How does a nanobody hold on to a helix and the strand beside it? The site on this bacterial Amphi-Trp domain-containing protein mixes greasy side chains, charges of both signs and polar backbone, and each asks for different chemistry.

The target: MEKGREFEHRSLQDGNSIGGYLRALADGFERGELTFKGNGSSLTLNPGSLLEFTLRVESVGDHRRLVLTTEWSERSTTPAPDDLRIGQ

The starting nanobody: QVQLVESGGGLVQPGGSLRLSCAASGSISRYSLRGWYRQAPGKQRELVAHISSDGYITYADSVKGRFTISRDNAKNTVYLQMNSLKPEDTAVYYCNEIVFGDEPGTIYLGGEYQSWGQGTQVTVSS

Predicted structure:
Amino acid sequence: MEKGREFEHRSLQDGNSIGGYLRALADGFERGELTFKGNGSSLTLNPGSLLEFTLRVESVGDHRRLVLTTEWSERSTTPAPDDLRIGQ
Amino acid sequence: QVQLVESGGGLVQPGGSLRLSCAASGSISRYSLRGWYRQAPGKQRELVAHISSDGYITYADSVKGRFTISRDNAKNTVYLQMNSLKPEDTAVYYCNEIVFGDEPGTIYLGGEYQSWGQGTQVTVSS
């Protein structure tokens, strides 16, 4: 079964470098365009006006995990703007 | 690929000073973190200091108040001023850079966006 495109990145990072990734992501969300590049590949996403946002924090024993998830559907079903506009 | 070139290491007496330089090839990235790690014989490599492209700075506790990181964007160079040096500061010092993106909304993922210099020896002894 062929899957859609995905990126995965794993590395050991300190708080400053994690902050760098998060700032780059924040800029992309605010601009409405996220382009991921790595391993010779590139993937561009265009978040909509409203996204499902989930932040999950786990603390079990000496293990800590934080997971941030954003989810949306790409592209409205709206036709090209010229096809829809009346009196434009 | 970014290439990093360190300089400024050497032998110095306790209480002395050294200034390390790290010049990077290529353009300054809008989203990057550049800094210094060190590795003493038989020890793990540890963070010394980082400076982000927009000026956020972090120091390891062991060097706060004695070391100062700064950057010169015109020369694409990061400096580490090391004052009040102690024998415990003896190590190979490595320049490091992580590039998080080069355009608004671009996120770099992968090992090719992290670079290490060859290292420069700092020895503090009487």

Numbering runs sequentially along each chain, not by an antibody scheme. All structures and binding changes here are computer predictions, with nothing measured in a lab.

## D54E and Y108F

Here's the deal with the D54E and Y108F variant: it is predicted to bind better than the start. In the binder's CDR2 loop, D54 has no steady contact, whereas E54, one carbon longer, forms a salt bridge with target R23. In CDR3, F108 rests against target K37 just as the tyrosine does. The salt bridge is a plausible cause, though the mutations are not tested separately. Both carry forward into the running best.

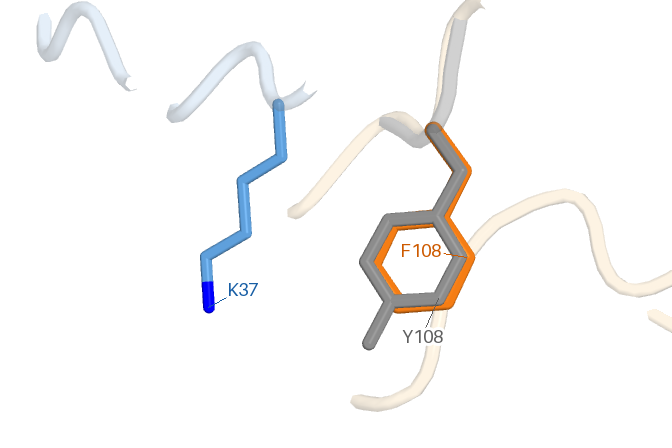
Y108F beside target K37, with the old side chain in gray, the new one in orange and the target in blue. Here and below, any dashes link polar atoms that lie close in one sampled model; the description keeps to bonds found in a majority of the models.

## I98Q and F108N

Pairing I98Q with F108N likely benefits binding relative to the running best. The binder's I98 makes no lasting contact, but glutamine's amide hydrogen-bonds to target Y21. Meanwhile, N108 gives up the ring's packing and only grazes target Y21 and K37. The new hydrogen bond may outweigh that loss, and both mutations stay.

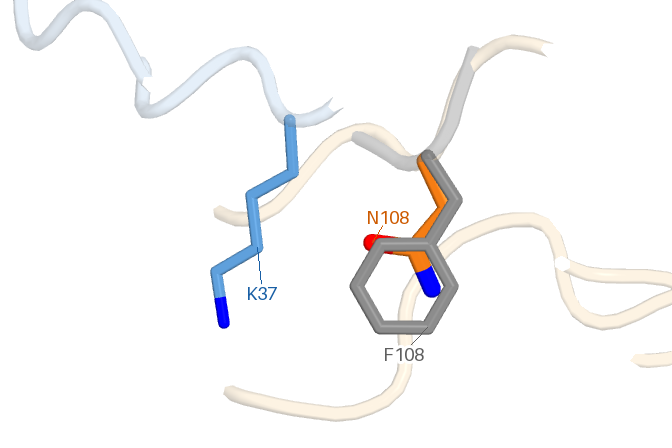
F108N beside target K37.

## N108D and E112N

N108D with E112N yields a binder predicted to grip far less firmly than the running best. Position 108 hardly engages the target either way. Binder E112, however, lies against target G38 and hydrogen-bonds to the backbone of N39, and the shorter, neutral asparagine keeps neither contact. That loss may matter, as may the new charge at 108. Neither mutation is kept.

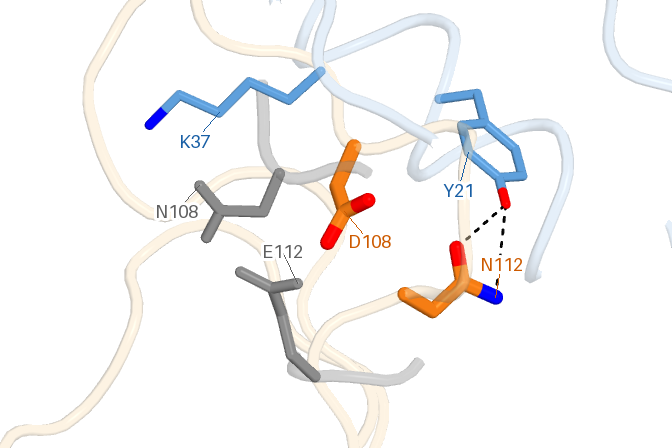
E112N and N108D near target Y21 and K37, with the old binder laid onto the new pose.

## I107E

With I107E, the modelled interface is worse than the running best's. Binder I107 nestles among target A24, L25, L34 and F36, while its backbone pairs with T35 and K37 like an extra strand. Glutamate preserves the pairing, touches target Y21 and F36, and hydrogen-bonds to the L25 backbone. That probably cannot repay the cost of stripping water from a charge in such greasy surroundings, and isoleucine stays.

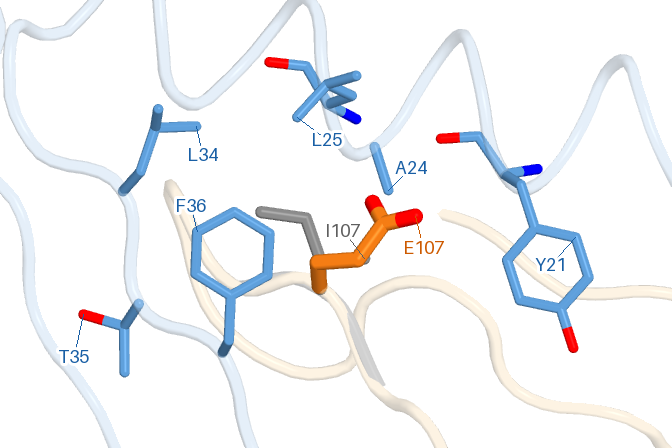
I107E among target Y21, A24, L25, L34, T35 and F36.

## Y31M and L109H

Per the model, Y31M plus L109H probably lowers affinity. In CDR1, methionine covers the same target residues as tyrosine: R23, A24 and D27. The bigger change is at binder 109, where leucine fills a pocket lined by target F7, H9, Y21 and F36. The more polar histidine keeps the backbone bond to K37 but lies against G38 instead. The vacated pocket is the likelier culprit, and the pair is dropped.

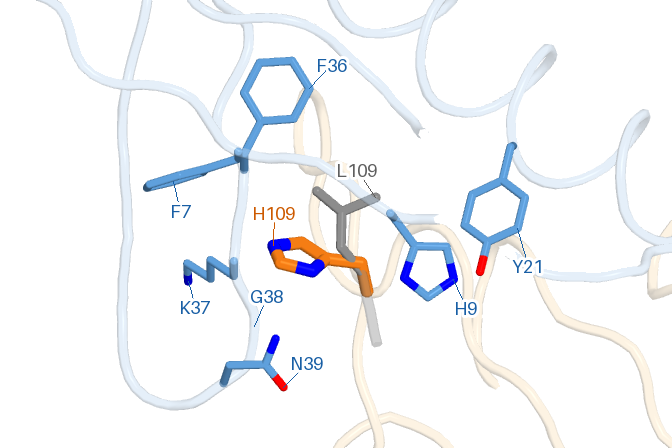
L109H with target F7, H9, Y21, F36, K37, G38 and N39.

## L109F

The L109F variant is expected to bind better than the running best. Phenylalanine meets the same four target rings as leucine and keeps the backbone bond to K37. A larger, flat side chain presumably fills this aromatic pocket more fully, even though binder I107 loses touch with target L34 and binder G110 loses its hydrogen bond to H9. This becomes the running best.

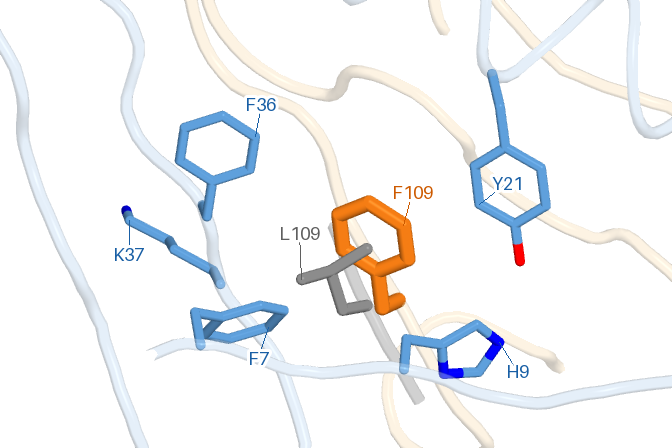
L109F among target F7, H9, Y21, F36 and K37.

## F100S and E112Q

F100S with E112Q is likely very detrimental to binding. Binder F100 covers S17, G20 and Y21 on the target helix, while little serine makes no steady contact. Glutamine at 112 has glutamate's length without its charge, and loses the contacts with target G38, N39 and G40. Two footholds vanish together, so the blame cannot be divided. Both mutations are discarded.

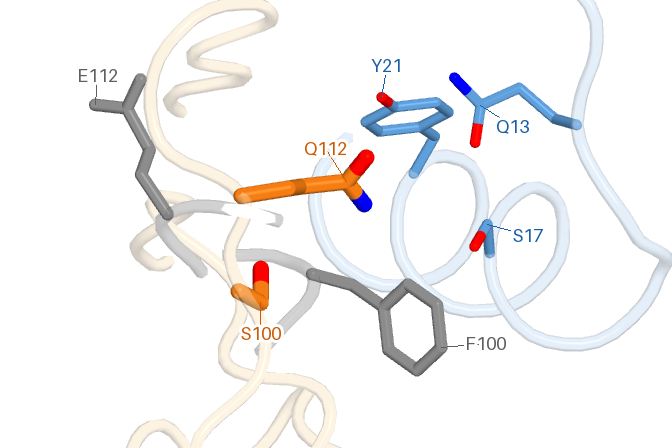
F100S and E112Q with target Q13, S17 and Y21, the old binder laid onto the new pose.

## G105W and F109Y

G105W and F109Y give a far weaker predicted grip than the running best. The model cannot place this binder reliably, so there are no new contacts to read. Previously, binder G105 makes backbone hydrogen bonds to target D27 and T35, and F109 occupies the aromatic pocket. Tryptophan might crowd the first spot, or tyrosine's hydroxyl might suit the second poorly. Neither carries forward.

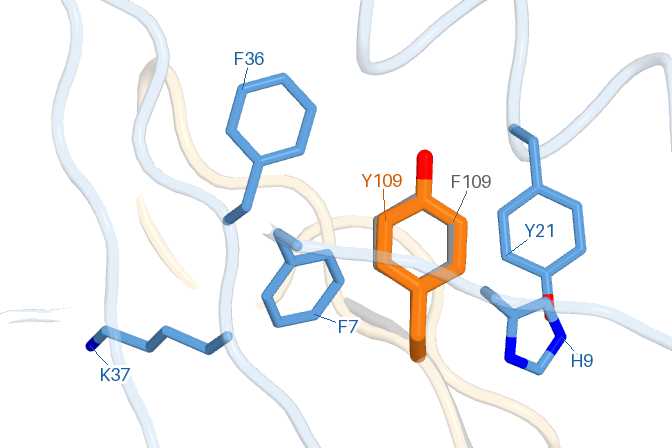
F109Y with target F7, H9, Y21, F36 and K37.

## S52Y

For S52Y, the predicted interface falls short of the running best's. In CDR2, serine only brushes target N16 and R23, whereas tyrosine packs against N16 and hydrogen-bonds to it. But the binder's E54 loses its salt bridge to target R23, and its H50 loses a hydrogen bond to D14. The bulky ring seems to win contacts at its neighbors' expense, so serine stays.

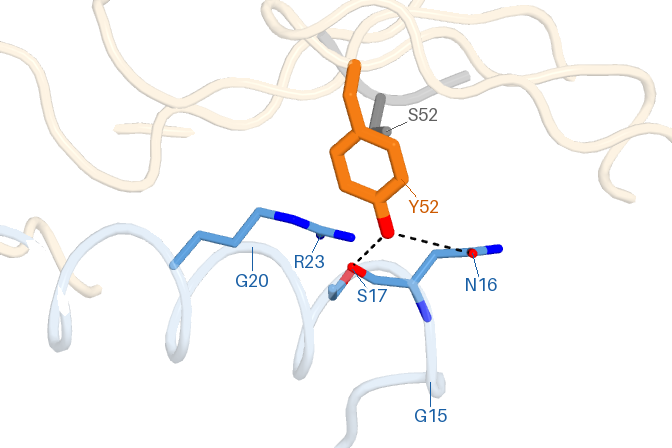
S52Y near target G15, N16, S17, G20 and R23.

## F100L

The model suggests that F100L lowers affinity. Leucine still touches target S17, G20 and Y21, and binder D102 even gains a salt bridge to target K37, so the contacts offer no clear explanation. Perhaps a flat ring covers the helix surface at G20 better than a branched chain. Phenylalanine is retained.

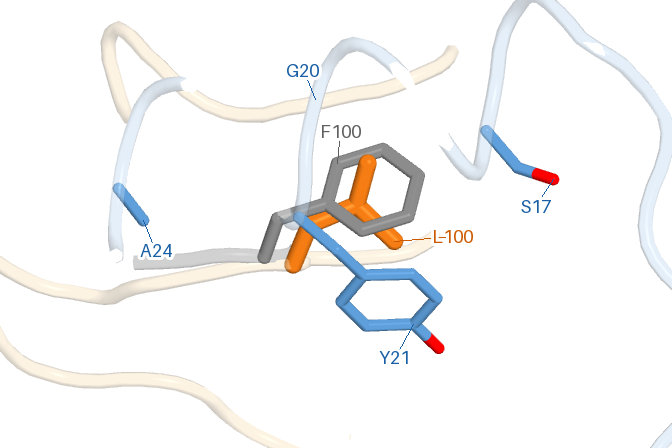
F100L against target S17, G20, Y21 and A24.

## F109P

With F109P, predicted binding is far worse than in the running best. Proline still touches target F7, H9 and Y21 but no longer reaches F36. It also has no backbone NH to donate, and the pairing with target K37 disappears. Weakening both pocket and strand likely explains the drop, and the mutation is rejected.

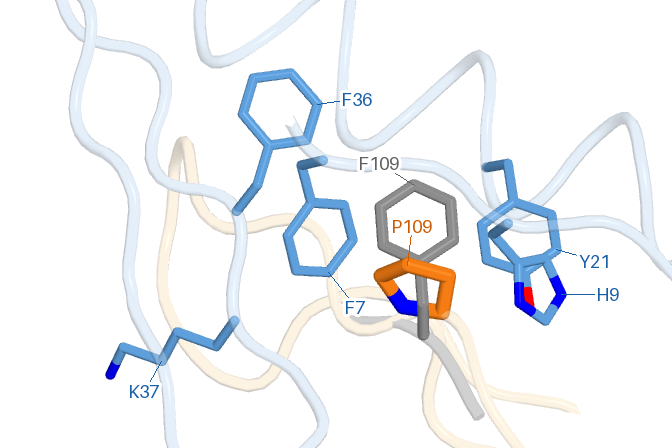
F109P with target F7, H9, Y21, F36 and K37.

## N108I

N108I is expected to harm binding greatly. Neither asparagine nor isoleucine does more than skim target Y21 and K37, so direct contacts don't explain it. Nearby, binder F109 loses target F36 and binder E112 loses its packing on G38, which hints at a shift in the loop. Asparagine stays.

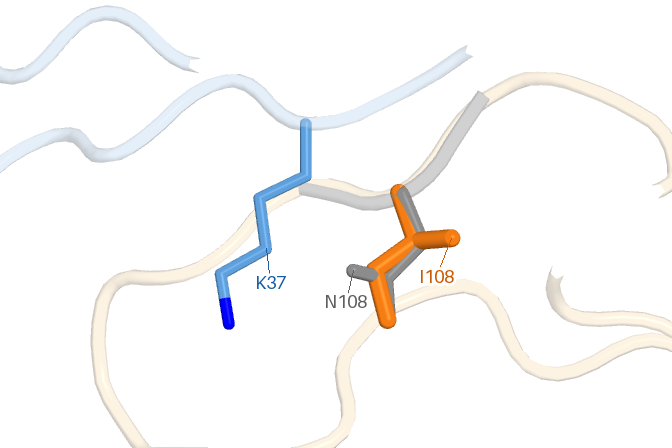
N108I beside target K37.

## G105R and F109V

G105R with F109V yields a binder predicted to hold on far less firmly. Arginine forms a salt bridge with target D27, but sits near the like charge of target R31 and forfeits glycine's backbone bonds to D27 and T35. Valine keeps the pairing with target K37 yet falls short of F36. Either change could be costly, and both are dropped.

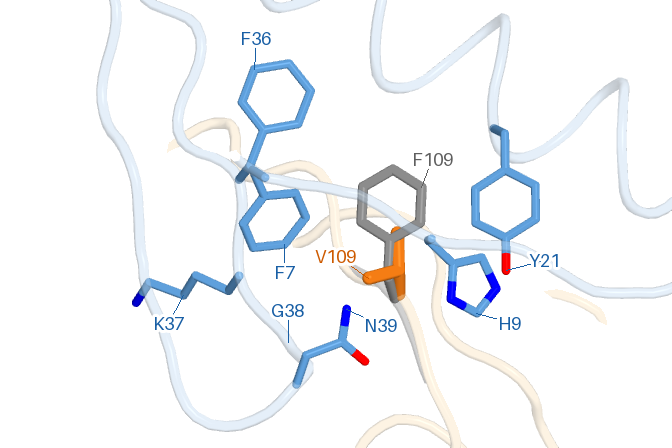
F109V with target F7, H9, Y21, F36, K37, G38 and N39.

## Y31V and P104W

The computed interface for Y31V plus P104W is poorer than the running best's. Binder Y31 spans target R23, A24 and D27, while the smaller valine reaches just G20 and A24. Tryptophan at 104 leans on target R31 as proline does, but binder G105 loses its bond to D27. Less helix coverage or a looser loop could be responsible, and neither mutation stays.

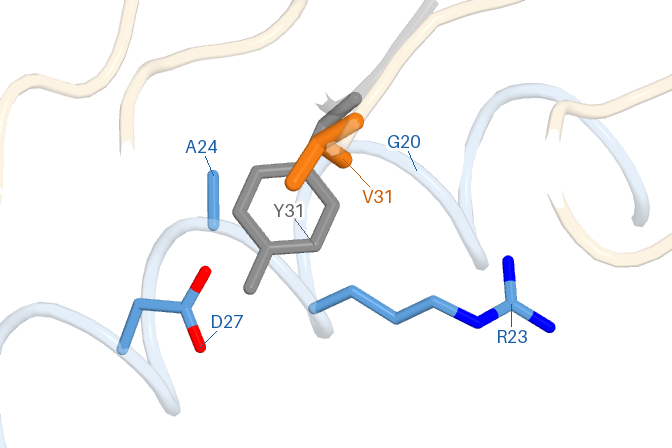
Y31V near target G20, R23, A24 and D27.

## Y56T and I107V

Y56T with I107V probably leaves affinity about the same, per the model. Threonine keeps the binder's backbone bond to target N16 and packs there instead of on R23. Valine preserves isoleucine's contacts with target A24, L25 and F36, along with the strand pairing. With the key chemistry apparently intact but no predicted gain, the running best stands.

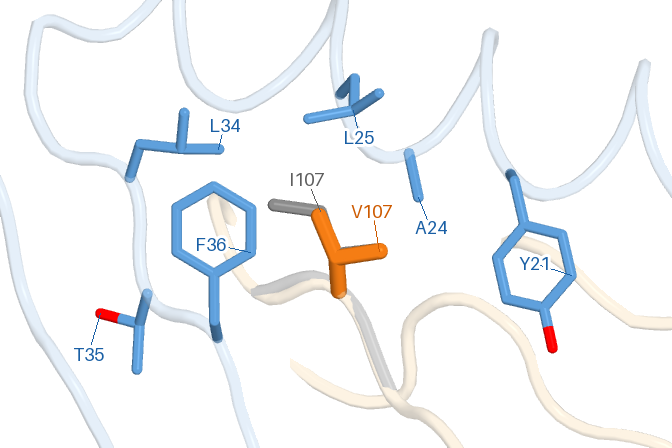
I107V among target Y21, A24, L25, L34, T35 and F36.

## G105L

The G105L variant is predicted to bind worse than the running best. Leucine packs against target D27 and R31, but glycine's backbone bonds to D27 and T35 are gone, as with arginine. Having no side chain probably lets the loop come close enough to make them, so glycine stays.

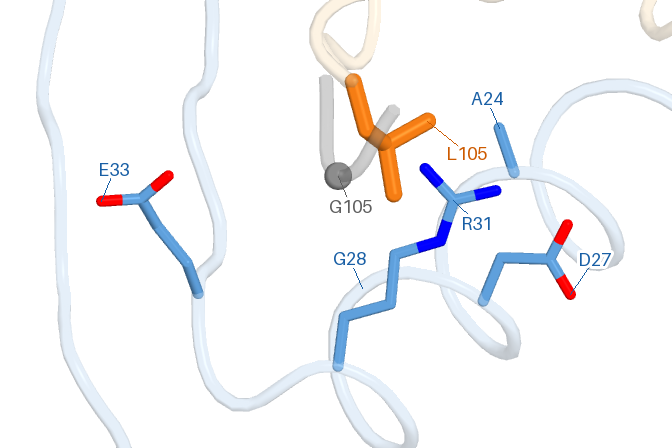
G105L near target A24, D27, G28, R31 and E33.

## What this target wants

The best design overall is the one from the L109F variant, carrying D54E, I98Q, Y108N and L109F relative to the start. It is predicted to bind far better than the starting nanobody, with moderate confidence in the modelled interface.

Its sequence: QVQLVESGGGLVQPGGSLRLSCAASGSISRYSLRGWYRQAPGKQRELVAHISSEGYITYADSVKGRFTISRDNAKNTVYLQMNSLKPEDTAVYYCNEQVFGDEPGTINFGGEYQSWGQGTQVTVSS

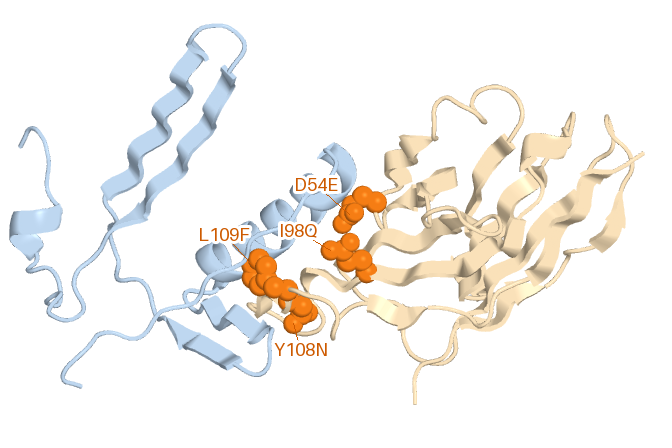
The final complex, with the target pale blue, the binder pale orange and side chains that differ from the start as orange spheres.

The predictions favor a CDR3 that pairs its backbone with target T35 and K37 through binder positions 105, 107 and 109. They favor glycine at 105, a branched hydrophobic residue at 107, and phenylalanine both at 109, in the aromatic pocket, and at 100, against the helix. Asparagine at 108 fares much better than isoleucine despite little direct contact.

Around this core, the favored binder has E54 facing target R23, Q98 bonding to Y21, E112 reaching the N39 and G40 backbone, and Y31 covering the helix, although these are only ever changed alongside other mutations. The predictions argue against bulk at 52 or 105, a negative charge at 107, proline at 109, and any new contact that costs the binder its backbone pairing.